# A nanobody against the helices and strand edge of an ABM domain

The site on this ABM domain-containing protein asks a binder to combine different kinds of chemistry. Its helices expose nonpolar side chains next to acidic and polar ones, so covering the former risks stripping water from the latter. Alongside runs a strand whose backbone offers hydrogen bonds to a suitably aligned partner.

The target sequence: MTINVVATIPLDPARAAEAGPALAELAAASAEDEGCLRYDVYPSASVPGTYVTIEEWRAQEDLDAHMSQPHVAKAFEVAGPLLAGEVVIHVLGAL

The starting binder, a nanobody of 122 residues: DVQLVESGGGLVQPGGSLRLSCAASGFVDRIPIEGWFRQAPGKEREFIGAIIVKGGEIFYAVSEKGRFTISRDNSKNTLYLQMNSLRPEDTAVYYCAALVLDRENEVLKLYWGQGTLVTVSS

All structures and binding effects described here are computed with a model, not measured. Residues are numbered sequentially along each chain, without an antibody numbering scheme.

At the start, the nanobody's CDR3 loop lies along the strand, with backbone hydrogen bonds from its Glu106 and Leu108 to target Ile89 and Val87, respectively. Nonpolar binder residues gather around target Phe76, while CDR2 covers target Ser68, Pro70 and Ala73. Binder Glu44, Arg103 and Lys109 form salt bridges with target Arg15, Asp64 and Glu86, in that order. Each variant is made from the best design so far, the incumbent, and compared with it.

## CDR3 beside target Asp64 and Met67

With tyrosine in place of Leu101 in CDR3, the nanobody is a far better predicted binder. The leucine only grazes target Ile89. The tyrosine packs against target Asp64, Met67 and Ile89 and hydrogen-bonds to Gln60 and Asp64. A ring tipped with a hydroxyl plausibly suits this mixed patch, covering nonpolar surface while giving polar groups a partner. The variant becomes the incumbent.

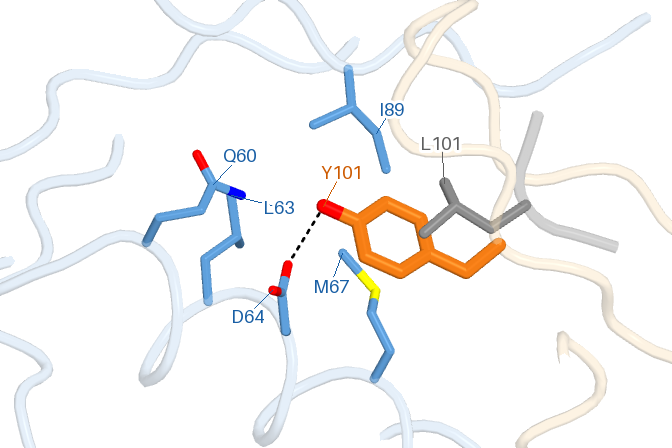
Tyrosine in place of Leu101, with the old side chain in gray, the new one in orange, and target Gln60, Leu63, Asp64, Met67 and Ile89 in blue. The close-ups each come from a single predicted structure, whose polar contacts are dashed; the discussion ignores those that don't recur across predictions.

## CDR1 and CDR2 around target Ser68

Tyrosine in place of Pro32 in CDR1 reduces predicted binding. The proline rests on target Met67 and Ser68, whereas the tyrosine contacts Met67 and Val72 and hydrogen-bonds to the Met67 backbone. Meanwhile binder Tyr101 loses its packing on target Asp64, Met67 and Ile89, which suggests that the new ring settles at a neighbor's expense.

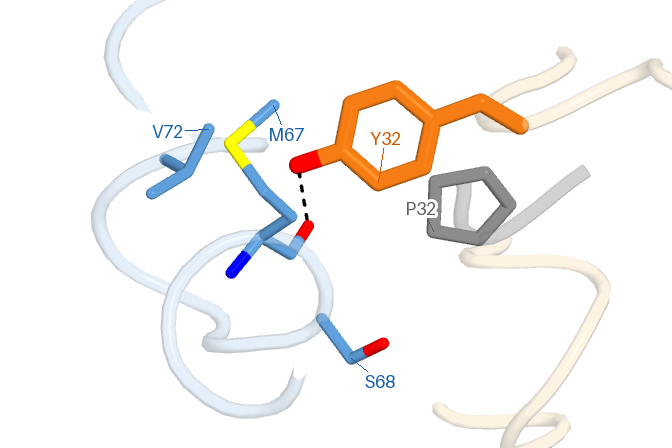
Tyrosine in place of Pro32, with target Met67, Ser68 and Val72.

Serine in place of Ile52 in CDR2 is strongly disfavored by the calculation. Packing against target Ser68 gives way to a hydrogen bond with its backbone. Binder Tyr101 also stops packing on target Asp64, and binder Leu108 on target Met67. A small polar group seems a poor exchange for nonpolar bulk here.

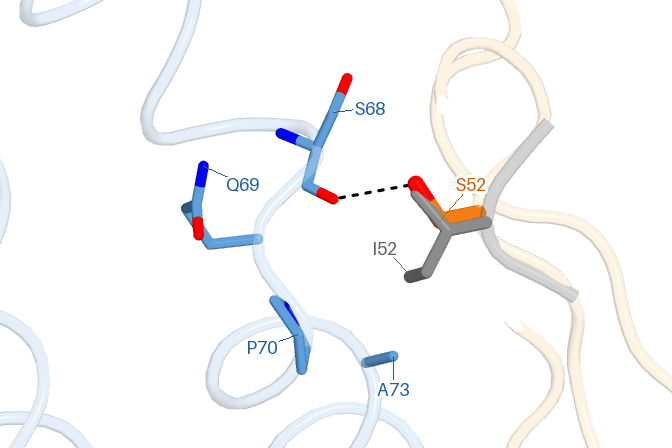
Serine in place of Ile52, with target Ser68, Gln69, Pro70 and Ala73.

Tryptophan in place of Ile52 makes the nanobody a far poorer predicted binder. The model cannot place this variant reliably, so there are no new contacts to compare with isoleucine's hold on target Ser68. The indole may be too large, but that is conjecture.

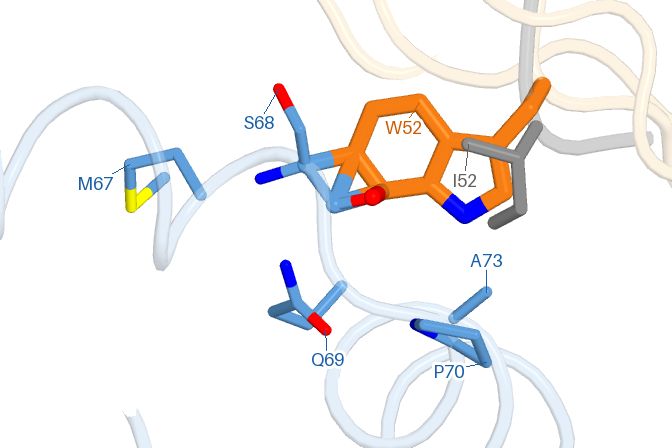
Tryptophan in place of Ile52, with target Met67, Ser68, Gln69, Pro70 and Ala73.

With methionine in place of Pro32 in CDR1, the modelled interface deteriorates. Methionine keeps the contact with target Met67 but not with Ser68, and binder Tyr101 no longer packs against target Asp64. Tyrosine at position 32 causes that same indirect loss, so it may contribute to both results.

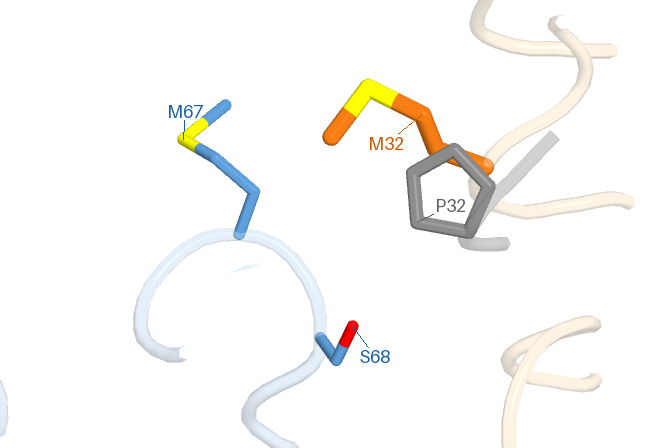
Methionine in place of Pro32, beside target Met67 and Ser68.

## The loops between helix and strand

Alanine in place of the binder's Tyr101 sharply reduces predicted binding. The methyl group finds no lasting contact, giving up the hydrogen bonds to target Gln60 and Asp64 along with all the ring's packing. Binder Ile52 gains contact with target Gln69, Pro70 and Ala73, evidently without making up the loss.

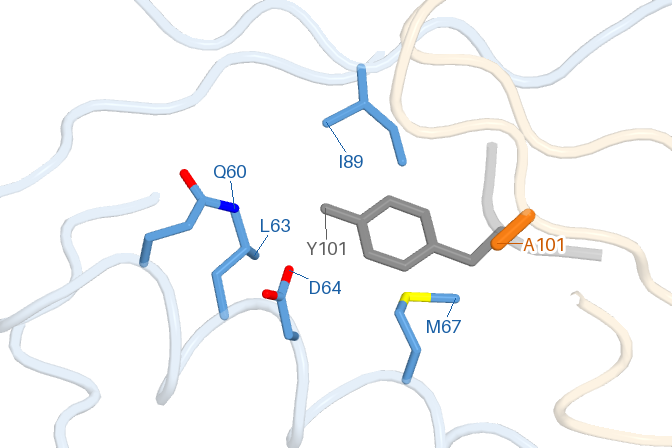
Alanine in place of Tyr101, with target Gln60, Asp64, Met67 and Ile89.

Methionine in place of Glu106 in CDR3 improves the modelled interface. The backbone hydrogen bond to target Ile89 persists, and the new side chain now packs on that residue, although binder Tyr101 ceases to. A flexible nonpolar chain is probably a better neighbor for isoleucine than a carboxylate is. Met106 joins Tyr101 in the incumbent.

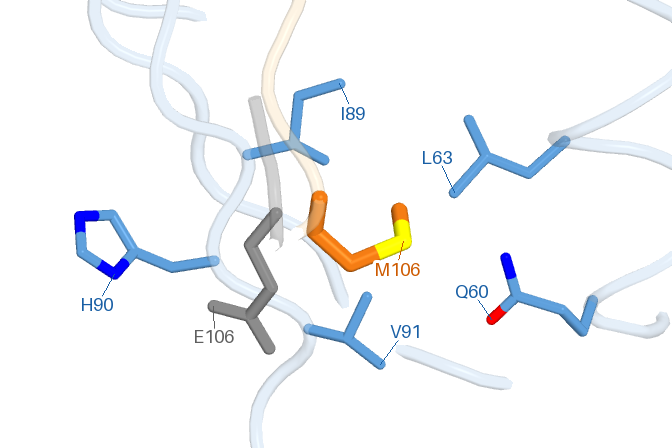
Methionine in place of Glu106, with target Gln60, Leu63, Ile89, His90 and Val91.

Arginine in place of the binder's Lys109 leaves predicted binding essentially unchanged. The salt bridge to target Glu86 survives, though lysine's packing against that residue is lost. Either cation appears to serve, and the incumbent stands.

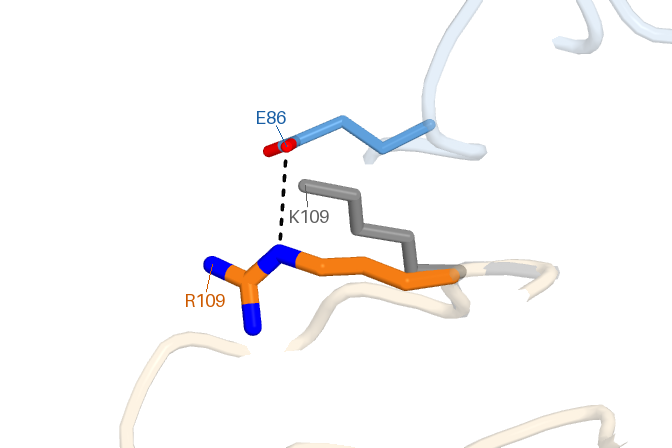
Arginine in place of Lys109, opposite target Glu86.

With valine in place of Tyr101, the nanobody is much less likely to bind, by the model. Tyrosine's hydrogen bond to target Asp64 and its packing on Asp64 and Met67 disappear, and valine makes no stable contact of its own. Binder Met106 also loses its packing on target Ile89. Leucine, alanine and valine all fall well short here, pointing to a need for tyrosine's reach, its hydroxyl, or both.

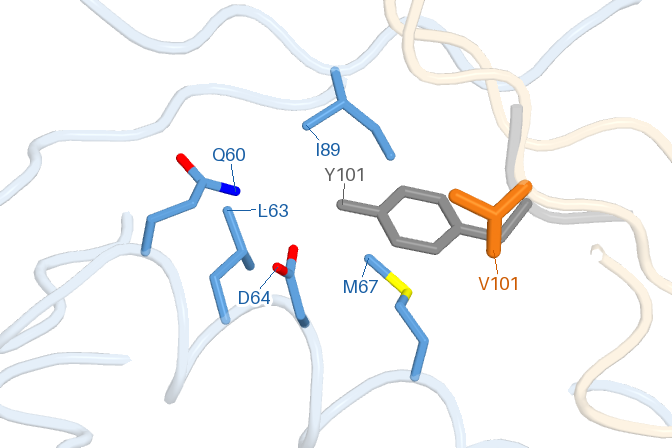
Valine in place of Tyr101, with target Gln60, Asp64, Met67 and Ile89.

Isoleucine in place of Pro32, together with arginine in place of Lys109, gives a better predicted binder. Ile32 lies against target Met67 and gives up proline's contact with Ser68, while Arg109 keeps both the packing and the salt bridge with target Glu86. Elsewhere, binder Glu57 meets target Pro70 and binder Leu108 meets target Phe76.

Since the arginine alone makes no clear difference, the isoleucine is the likelier source of the gain, though it may depend on the pairing. Unlike tyrosine or methionine at position 32, this compact branched residue leaves binder Tyr101 packed on target Asp64. Both substitutions are carried forward.

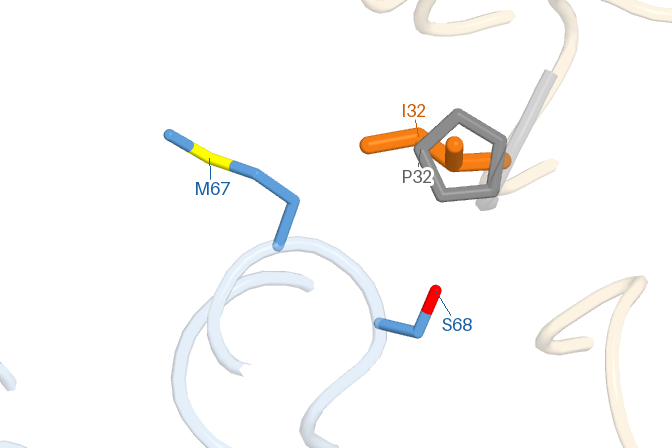
Isoleucine in place of Pro32, beside target Met67 and Ser68.

Isoleucine in place of Met106 in CDR3 is heavily disfavored by the calculation. Both residues pack on target Ile89 and keep the backbone hydrogen bond to it. Binder Arg103 loses target Gln60 and the packing around target Phe76 is redistributed, but the contacts do not explain so large a fall. Branching near the backbone may fit poorly, since unbranched glutamate and methionine are both accommodated.

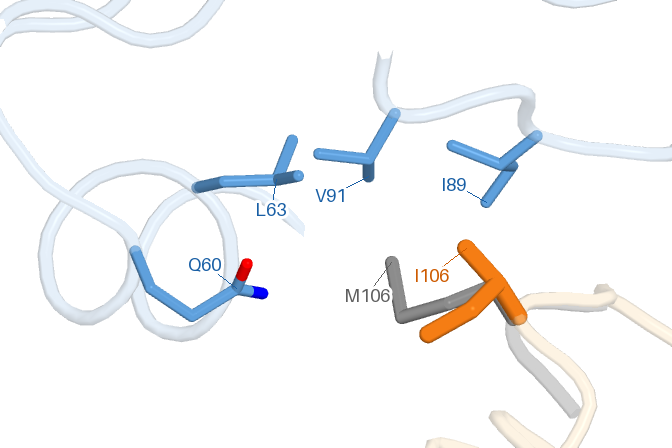
Isoleucine in place of Met106, with target Gln60, Leu63, Ile89 and Val91.

## The helical face from target Gln60 to Phe76

A variant with tryptophan in place of Glu57 and asparagine in place of Arg103 is about as good a predicted binder as the incumbent. Trp57 in CDR2 touches target Pro70, as glutamate does. Asn103 in CDR3 trades arginine's packing on target Gln60 and Asp64, and its salt bridge, for a hydrogen bond to Asp64. The charge pair may be dispensable, although opposing effects of the substitutions could cancel. Neither is kept.

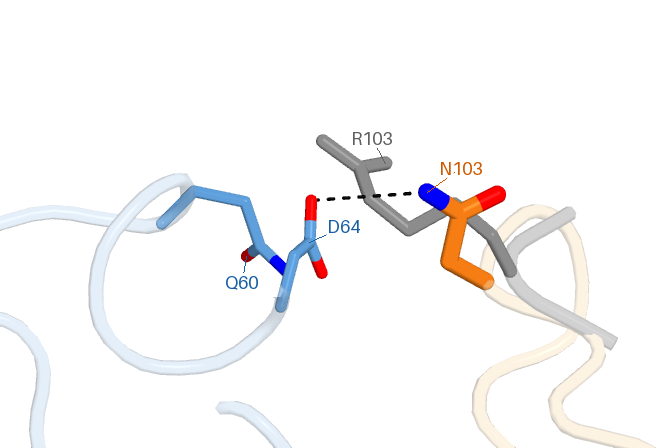
Asparagine in place of Arg103, with target Gln60 and Asp64.

Valine in place of Leu99 in CDR3 is neither favored nor disfavored by the calculation. The shorter side chain still reaches target Phe76, which probably accounts for the tolerance, and the incumbent retains leucine.

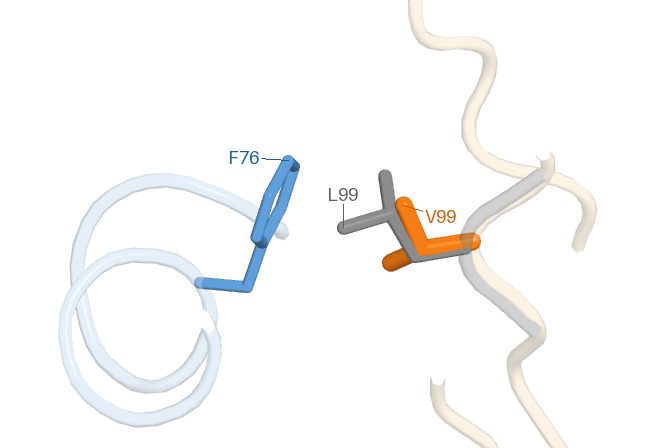
Valine in place of Leu99, beside target Phe76.

With leucine in place of Lys54 and glycine in place of Glu104, the nanobody's predicted binding holds steady. Leu54 packs on target Ser68, which lysine only brushes, while binder Glu57 loses target Pro70. Position 104 has no persistent contact in either form. The pair is not adopted.

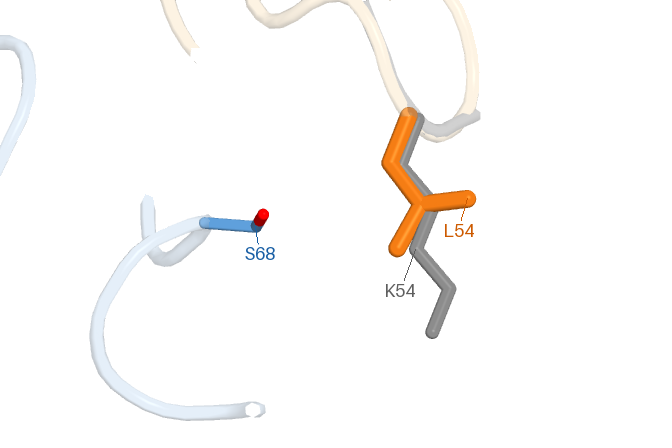
Leucine in place of Lys54, beside target Ser68.

Arginine in place of the binder's Glu57 leaves the modelled interface about as good as before. Both side chains lean on target Pro70, and indifference to a charge reversal suggests that electrostatics matter little here.

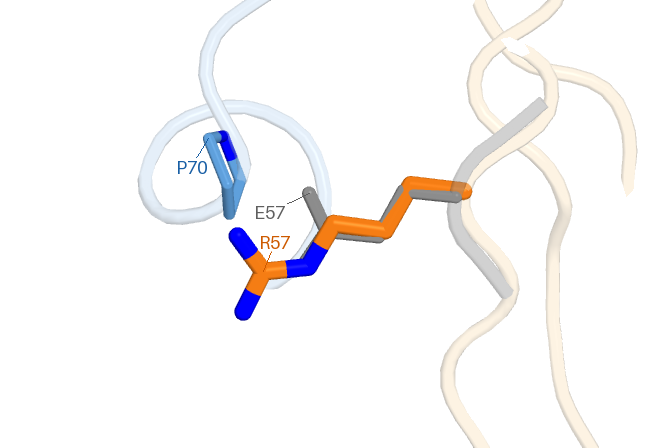
Arginine in place of Glu57, beside target Pro70.

Lysine in place of Arg103 in CDR3 has no appreciable effect on predicted binding. Lysine preserves the packing and salt bridge with target Asp64 but lets go of Gln60, a contact that therefore seems to contribute little.

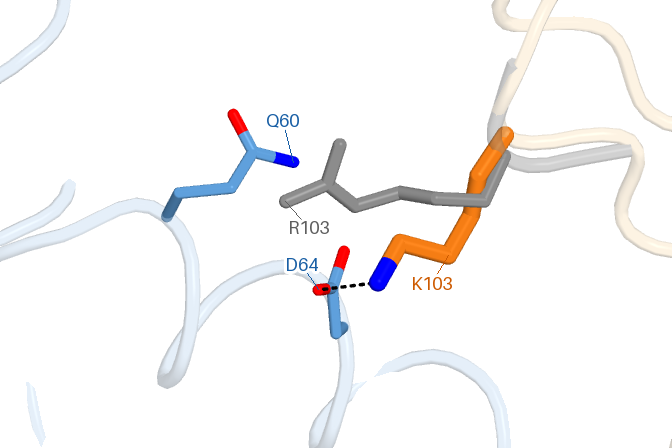
Lysine in place of Arg103, with target Gln60 and Asp64.

With methionine in place of Glu57, the nanobody is about equally likely to bind, by the model. The contact with target Pro70 remains, as it does with acidic, basic and aromatic residues at this position.

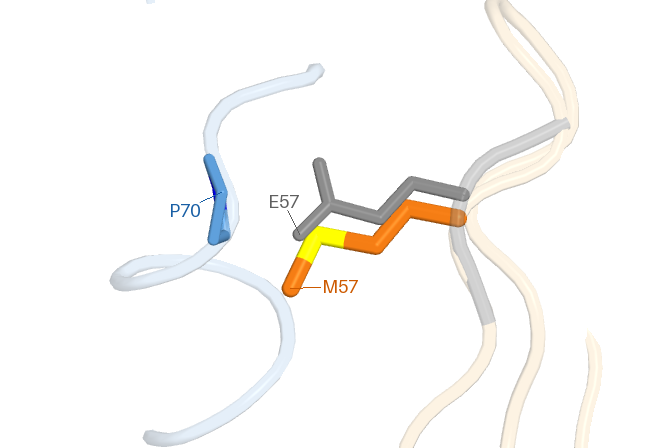
Methionine in place of Glu57, beside target Pro70.

Threonine in place of Gly55, combined with lysine in place of Arg103, yields a comparable predicted binder. Neither residue at position 55 engages the target consistently, and Lys103 again pairs with target Asp64 while losing Gln60. The incumbent keeps Gly55, Glu57 and Arg103.

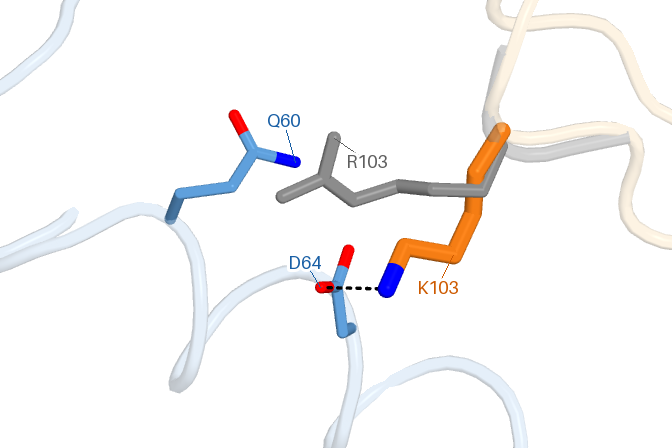
Lysine in place of Arg103 in the combined variant, with target Gln60 and Asp64.

## CDR3 beside target Gly80 and Leu83

Glycine in place of the binder's Leu110 leaves predicted binding much the same. Leucine packs against target Gly80 and Leu83, whereas glycine scarcely reaches Leu83. Binder Ala97 gains contact with target Phe76 as binder Leu108 loses it, and binder Lys54 meets target Ser68. These shifts may compensate, or the leucine may simply add little. The substitution is not retained.

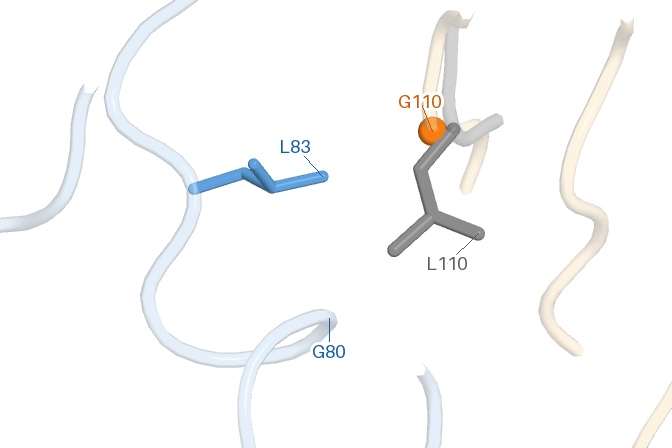
Glycine in place of Leu110, with target Gly80 and Leu83.

## The interface as a whole

The best design overall carries Ile32, Tyr101, Met106 and Arg109, and is a far better predicted binder than the starting nanobody.

Its sequence: DVQLVESGGGLVQPGGSLRLSCAASGFVDRIIIEGWFRQAPGKEREFIGAIIVKGGEIFYAVSEKGRFTISRDNSKNTLYLQMNSLRPEDTAVYYCAALVYDRENMVLRLYWGQGTLVTVSS

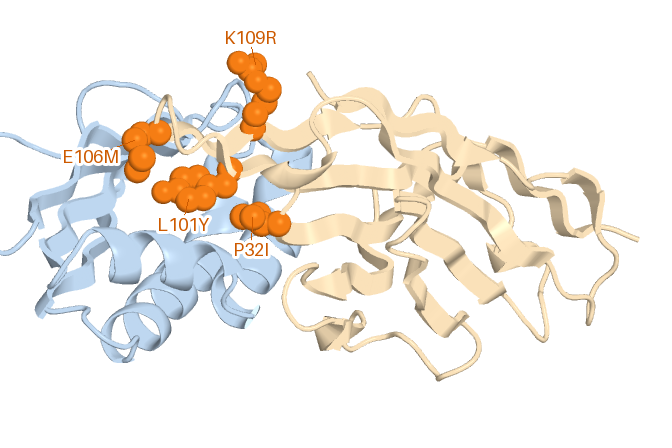
The final complex, with the target in pale blue, the binder in pale orange, and side chains that differ from the start as orange spheres.

The predictions favor a binder with tyrosine at position 101, able to cover target Met67 while hydrogen-bonding to Asp64. They also favor nonpolar side chains of particular shapes: unbranched methionine at 106 against target Ile89, isoleucine at 52 against target Ser68 and Pro70, and isoleucine at 32 against target Met67, the last examined only alongside binder Arg109. The backbone pairing with target Val87 and Ile89 and some nonpolar cover for Phe76 persist from start to finish, though no variant isolates their worth.

The calculation accepts either lysine or arginine at binder positions 103 and 109, opposite target Asp64 and Glu86, and is indifferent to the substitutions tried at 54, 55, 57, 99, 104 and 110. It disfavors leucine, valine or alanine at 101, serine or tryptophan at 52, tyrosine or methionine at 32, and glutamate or isoleucine at 106. At these sensitive positions, nonpolar character alone is not enough for the model, and the length and branching of the side chain appear to matter as well.